# Shaping a nanobody against a GNAT acetyltransferase

An aspartate sits in a loop just past a helix of the target, a GNAT family acetyltransferase from Actinomycetes, and pairs with a lysine of the starting nanobody. Around it lie alanines, a strand and an arginine-rich helix. Every structure and outcome here comes from a computer prediction, with nothing measured in the laboratory.

Target sequence: MTSRAVGTTLVRMRIRPAEDKDIPAITALHNWAIRETVALFHDDPVDEADRRQWLDDRRRRGFPVLVADDGEFCGWASYGPFRPSPGYRHTVENSVYVHPDAHGKGVGSKLMTALIDAARADDSVHAVIATIEGDNIGSLRLHEKLGFREVGRLPEVGRKFDRWLDLAYLELIVD

Starting nanobody: DVQLQASGGGSVQAGGSLRLSCVASQNIFDFFFLGWYRQVPGSQRERVALIKGLKIEYAGSVEGRFTISRDNAKNSIYLQMNNLKPEDSAVYYCRAVNSRSYWGQGTQVTVSS

Predicted complex (target, then binder):
Amino acid sequence: MTSRAVGTTLVRMRIRPAEDKDIPAITALHNWAIRETVALFHDDPVDEADRRQWLDDRRRRGFPVLVADDGEFCGWASYGPFRPSPGYRHTVENSVYVHPDAHGKGVGSKLMTALIDAARADDSVHAVIATIEGDNIGSLRLHEKLGFREVGRLPEVGRKFDRWLDLAYLELIVD
Amino acid sequence: DVQLQASGGGSVQAGGSLRLSCVASQNIFDFFFLGWYRQVPGSQRERVALIKGLKIEYAGSVEGRFTISRDNAKNSIYLQMNNLKPEDSAVYYCRAVNSRSYWGQGTQVTVSS
């Protein structure tokens, strides 16, 4: 975000529920992460209909999708099912993505703090799992500062950009 | 910064009804969760009802008797309480959650046998 119009009104960063108007920006950030990072192990971009269906499903199931907004879209975070088996129904997995133009503004910290506050208010949630690529030091540090602890690491379970990738599992118990 | 004003409590005989209201000082569409909690002296606050996006969850003790709802145009959430029992007597608090958790002041509900 190298240029942003700010009128006569002071604009602060808000963390708010995602709205349908956010779908283009969510889709673009998701596809950017597919193309440019190891945060997603997918190979193919998705369209806006895919992300609209994803958002509608999260809303219907009572999982939050949060957007950081300072007059422009800065990023999103959410939690959803960790695994499909009914025994995991009280464990969720989080995701957090910050627009590259919004780096250095504390966006990830604000999104994750709000997401954890939501998880603590959610009677159905006992545990939050973060699955983080093993060299993503920034995300590892962010989650550790929020009280997550690394509980396991799976070496070489992912493949992207012609290299093997480790996956770290971090856990926060919220109740 | 966010103010929640709860009202509508009172005294009622068992089997009766009350409707609680909570008015927010800002747009309630901006909150992730909206809910009602209750507390009996000497006990922890108990979750009664919670709106989570499009999903609504109730405590088992009130399911079928209580209904939470919202009116975005009035920045309000409501709790319709039917078939009240003496064990429903408590101070009732509304809650709104976004980057923080905000609480109303509470409104007393007293149910006589």

Numbering runs sequentially along each chain, without an antibody numbering scheme. All mutations are in the nanobody, and each design is built on and compared with the running best, initially the starting sequence.

## CDR1 and the target's strand

Design 1 combines D30Q and R95N. Asp30 in CDR1 forms a salt bridge with target Arg14, while Arg95 in CDR3 rests on target Ala121. Predicted affinity decreases sharply, and the model finds no reliable pose. Losing the charge pair or shortening Arg95 could each be responsible.

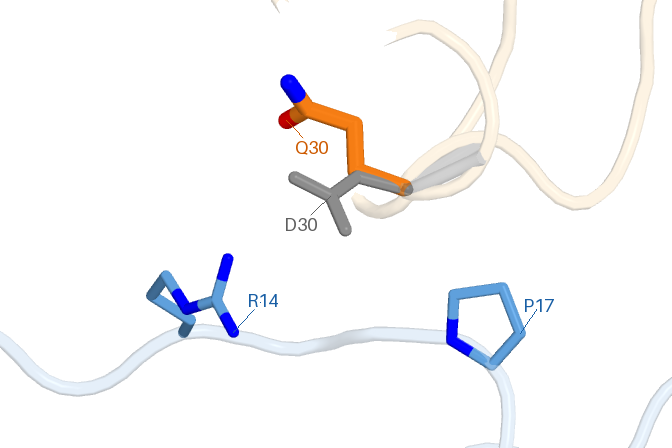
D30Q laid onto the earlier pose near target Arg14 and Pro17, with the old side chain gray, the new one orange and target residues blue. In every panel, a dashed line is a polar contact in that particular model; only those that persist from model to model count as bonds in the text.

Design 2 replaces the same aspartate with D30Y and adds L54E. In CDR2, Leu54 lies against target Arg59 and Arg60 and makes a backbone hydrogen bond with Arg59. The pair is predicted to weaken binding. Tyr30 lies against target Arg14 and Arg16 without a salt bridge, and Glu54 keeps the backbone bond but leaves Arg60. Either loss may matter.

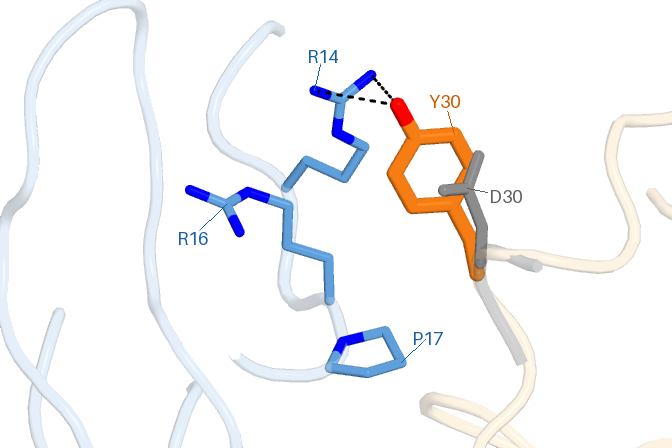
D30Y beside target Arg14, Arg16 and Pro17.

Design 3 makes F32S, changing a ring nestled against target Ile15, Arg16, Pro17 and Leu66. It scores far below the running best. No dependable pose emerges, probably because a small polar serine cannot cover this largely nonpolar patch.

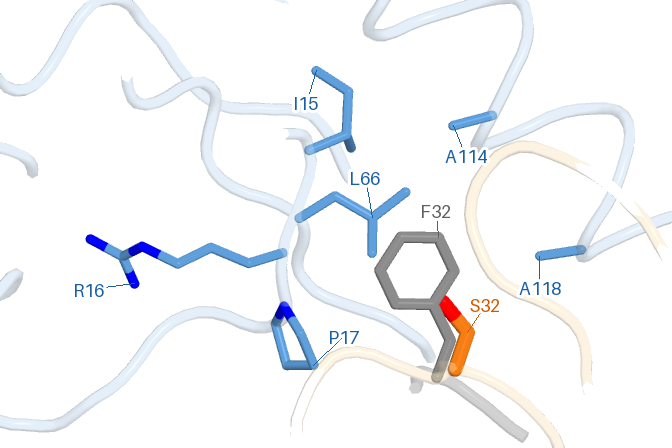
F32S among target Ile15, Arg16, Pro17 and Leu66.

## CDR2 and the target's helices

Design 4 pairs F29L with G53F. Phe29 contacts target Glu19, and Gly53 only grazes target Arg59. Predicted affinity increases, making this the running best. Leu29 just brushes target Pro17, whereas Phe53 settles against Pro17, Arg59, Gly62, Phe63 and Pro64. A ring filling vacant space is a plausible explanation, though the mutations are not tested separately.

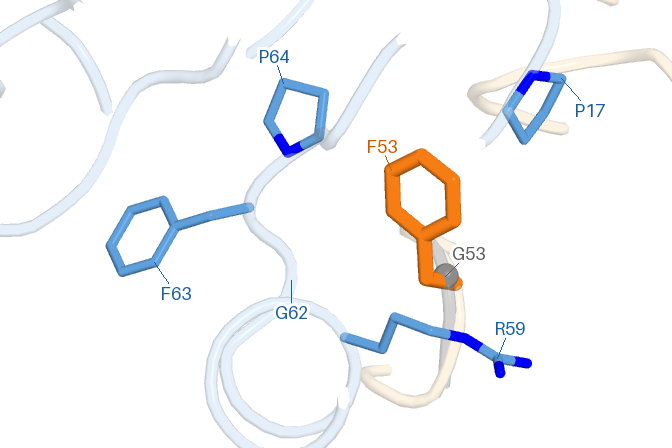
G53F with target Pro17, Arg59, Gly62, Phe63 and Pro64.

In design 5, F33G removes the side chain that covers target Ala118, Ala121 and Asp122. This is predicted to weaken binding greatly, and the pose becomes uncertain. Small alanines leave a helix surface open to a broad ring, and glycine presumably leaves it bare.

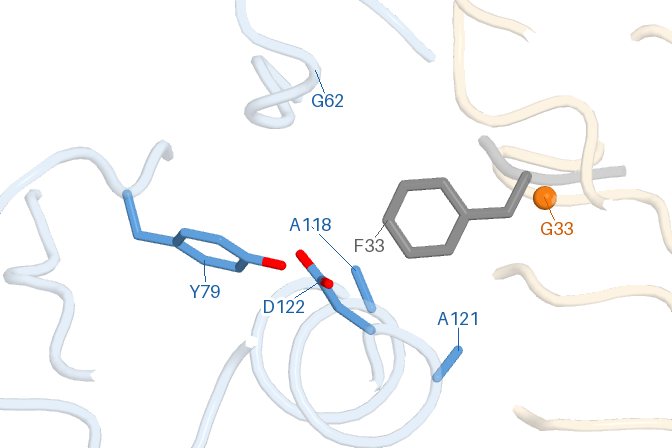
F33G facing target Ala118, Ala121 and Asp122.

Design 6 introduces L50Y, where the leucine makes only glancing contact with target Ala121. The result falls far below the running best, with no trustworthy pose. Tyrosine may be too bulky here, though the contacts do not establish a clash.

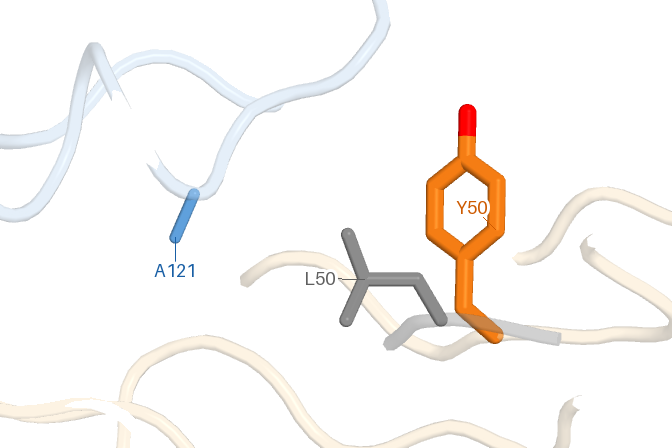
L50Y near target Ala121.

Design 7 revisits D30Y and L54E, now alongside Leu29 and Phe53. As before, Asp30 pairs with target Arg14, and Leu54 touches target Arg59 and Arg60. Predicted affinity is about unchanged, and neither mutation is kept. Tyr30 contacts only Arg16, while Glu54 retains its packing and backbone bond with Arg59. The same pair scored below the starting design, so its cost seems to depend on the surrounding interface.

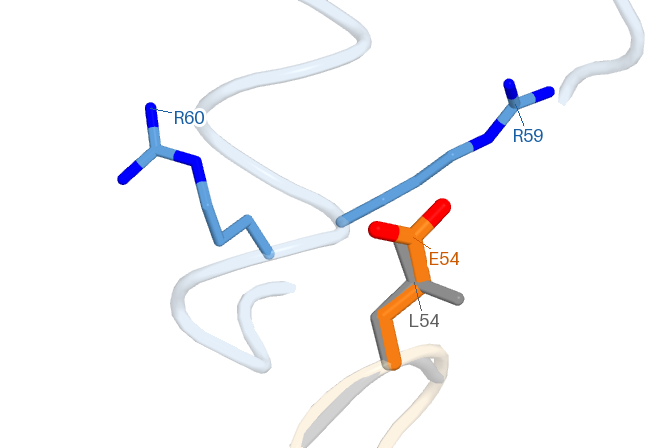
L54E beside target Arg59 and Arg60.

Design 8 couples L54F, at that contact with target Arg59 and Arg60, to R95D, at the contact with target Ala121. Predicted affinity drops steeply, and the nanobody cannot be placed with confidence. The ring may fit poorly, or the new negative charge may be unwelcome near the target's acidic loop. Both designs that replace Arg95 fare badly, but neither isolates it.

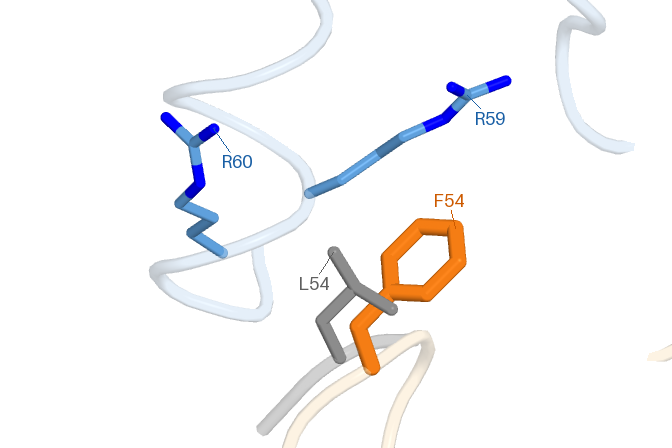
L54F beside target Arg59 and Arg60.

## The acidic loop and its neighbors

Design 9 makes K52R. Lys52 touches target Gly62 and Asp122, forming a salt bridge with Asp122 and a hydrogen bond to Ser124. The swap is predicted to weaken binding greatly. Arg52 keeps the salt bridge but loses the Ser124 bond and the packing on Asp122, and nanobody Phe32 loses contact with target Arg16. Charge alone appears insufficient: lysine's compact tip probably fits where arginine's broad, flat group does not.

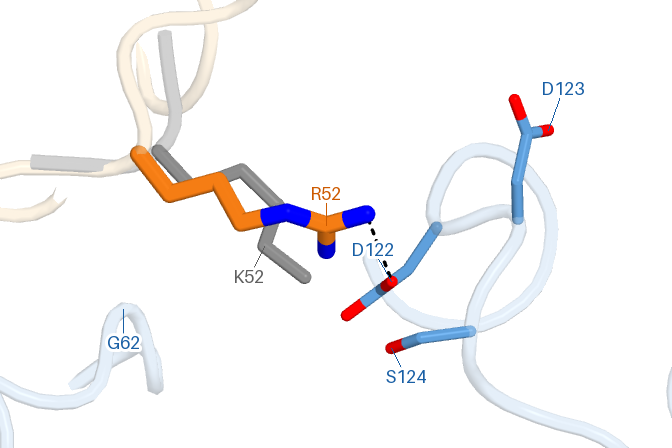
K52R with target Gly62, Asp122, Asp123 and Ser124.

Design 10 combines K55R and E57D. Lys55 lies against target Arg61 and Gly62, and Glu57 sits near the like-charged target Asp122. Predicted affinity increases greatly, and both mutations enter the running best. Arg55 keeps the same partners, while Asp57 is close to both Asp122 and Asp123. Target Ala114 gains contact with nanobody Phe32 and loses it with Ser99. These small shifts do not explain so large a gain, or show which mutation drives it.

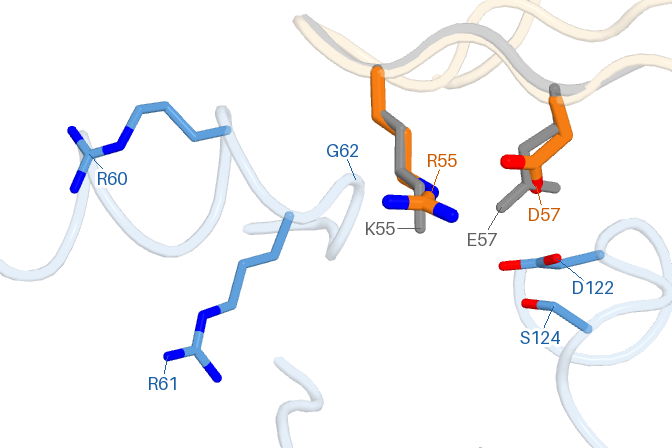
K55R and E57D near target Arg61, Gly62 and Asp122.

Design 11 makes F53G and L54E. Phe53 spans target Pro17, Arg59 and the Gly62 to Pro64 loop, and Leu54 rests on target Arg59 and Arg60. It scores far below the running best and yields no reliable pose. Since design 7 tolerates Glu54, suspicion falls on the missing ring, although the combination may be what matters.

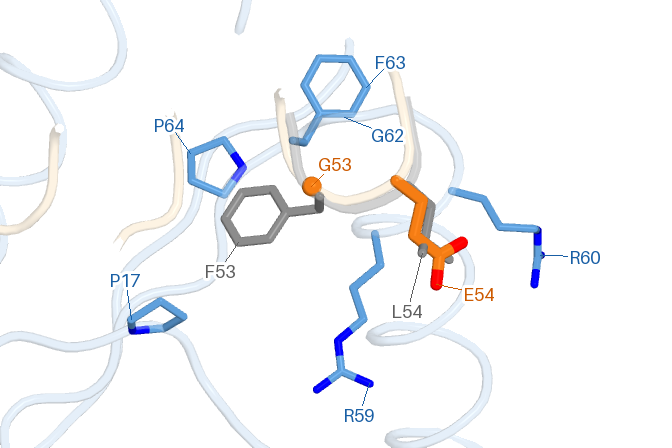
F53G and L54E with target Pro17, Arg59, Arg60, Phe63 and Pro64.

## Around the rim and across the center

Design 12 introduces R100G in CDR3, where the arginine has no consistent target contact. The mutation is predicted to strengthen binding and joins the running best. Gly100 only skims target Asp117, so direct contact explains little. Glycine may let the loop settle more comfortably.

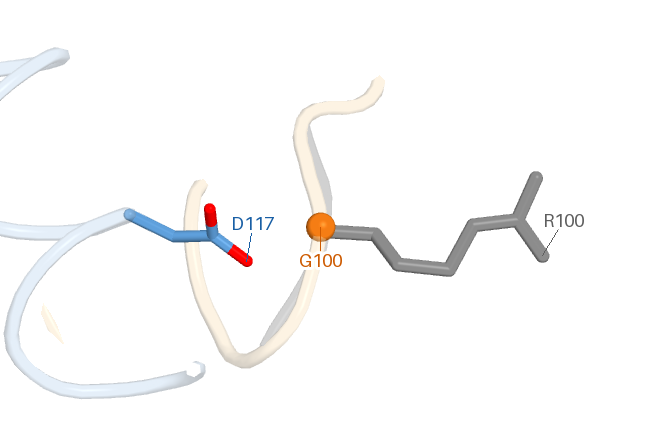
R100G near target Asp117.

Design 13 joins K52R to F53D, altering the lysine held by target Asp122 and Ser124 and the ring beside target Pro17 and Phe63. Predicted affinity decreases sharply. Arg52 keeps its salt bridge and bonds to the Gly62 backbone, but again loses Ser124. Asp53 forms a salt bridge with target Arg59 and gives up the ring's other contacts. Elsewhere in the nanobody, Gly100 gains a backbone hydrogen bond to target Asp117, and Arg95 loses its bond to the backbone of target Ala121. The new polar contacts apparently cannot offset the losses, though K52R alone is already costly.

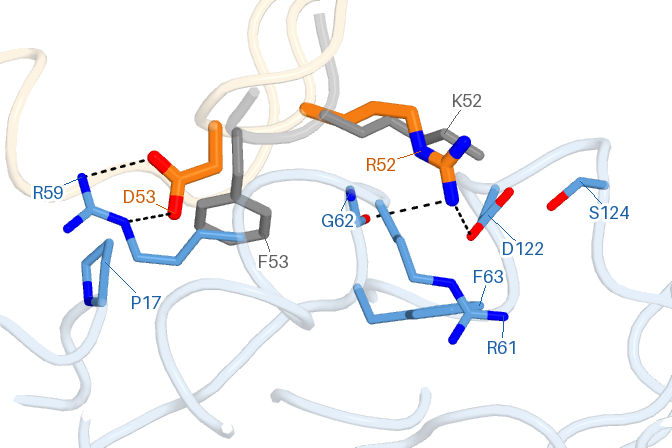
K52R and F53D with target Arg59, Gly62, Asp122 and Ser124.

Design 14 tries L29M, where the leucine lightly touches target Pro17. It scores about level with the running best, and Leu29 stays. Methionine makes the same faint contact, suggesting that this edge position accepts either flexible nonpolar side chain.

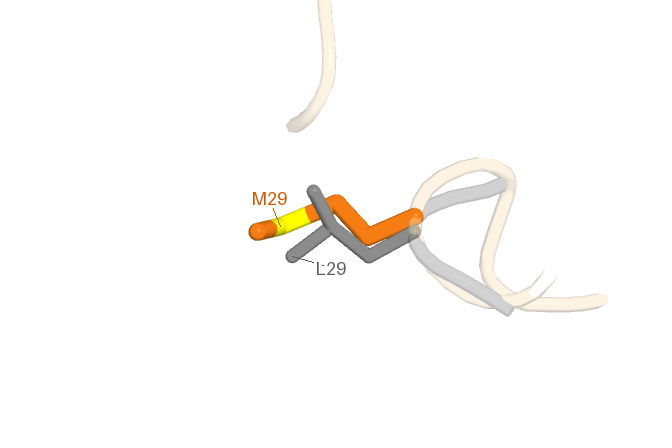
L29M, with no target residue close enough to be drawn.

Design 15 makes F33S at the ring covering target Ala118, Ala121 and Asp122. A large fall in predicted affinity follows, with no dependable pose. Serine, like glycine, is probably too small to cover the helix.

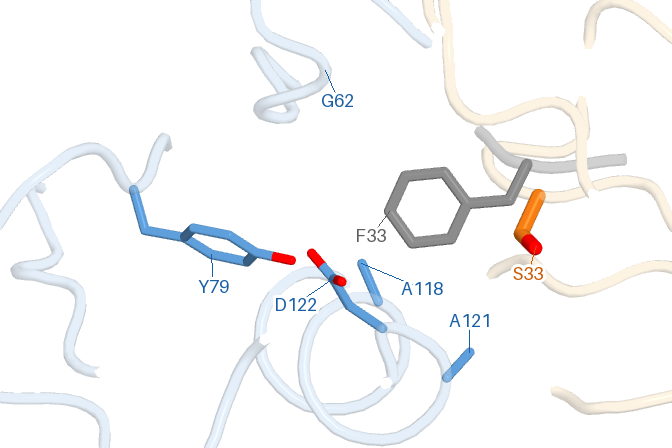
F33S facing target Ala118, Ala121 and Asp122.

Design 16 combines L29F and F53Q. Leu29 grazes target Pro17, while Phe53 contacts Pro17, Arg59 and the Gly62 to Pro64 loop. It scores below the running best. Phe29 brushes target Pro17 and Glu19, and Gln53 holds only Arg59 and Gly62. Nanobody Phe33 picks up target Pro64, but Arg95 loses its hydrogen bond to Ala121. Reduced nonpolar packing at position 53 is a likely cause, though L29F may contribute.

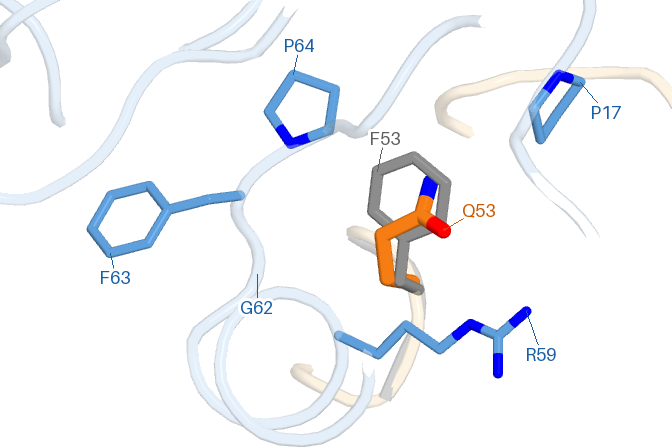
F53Q with target Pro17, Arg59, Gly62, Phe63 and Pro64.

## The whole interface

The overall best is design 12, carrying F29L, G53F, K55R, E57D and R100G. It scores far above the start, and its interface is predicted with confidence.

Final nanobody: DVQLQASGGGSVQAGGSLRLSCVASQNILDFFFLGWYRQVPGSQRERVALIKFLRIDYAGSVEGRFTISRDNAKNSIYLQMNNLKPEDSAVYYCRAVNSGSYWGQGTQVTVSS

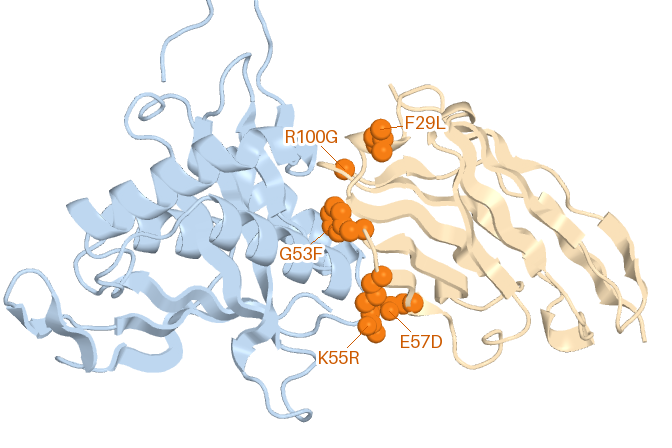
The final complex, with the target pale blue, the nanobody pale orange and side chains that differ from the start as orange spheres.

The predictions favor an aromatic core: nanobody Phe32 against target Arg16, Pro17, Leu66 and Ala114, Phe33 over target Ala118 and Ala121, and Phe53 between target Pro17 and the Gly62 to Pro64 loop. The evidence is most direct for Phe32 and Phe33, which are each mutated alone.

At the target's acidic loop, they favor Lys52 reaching Asp122 and Ser124, while framework Arg47, never varied, pairs with Asp123. Arg55 and Asp57 are favored as a pair, and glycine is favored over arginine at 100. Keeping Arg95 against target Ala121 looks prudent, whereas positions 29, 30 and 54 show some tolerance.

The predictions argue against small or polar replacements for the rings, tyrosine at 50, and arginine at 52, even though it preserves the charge.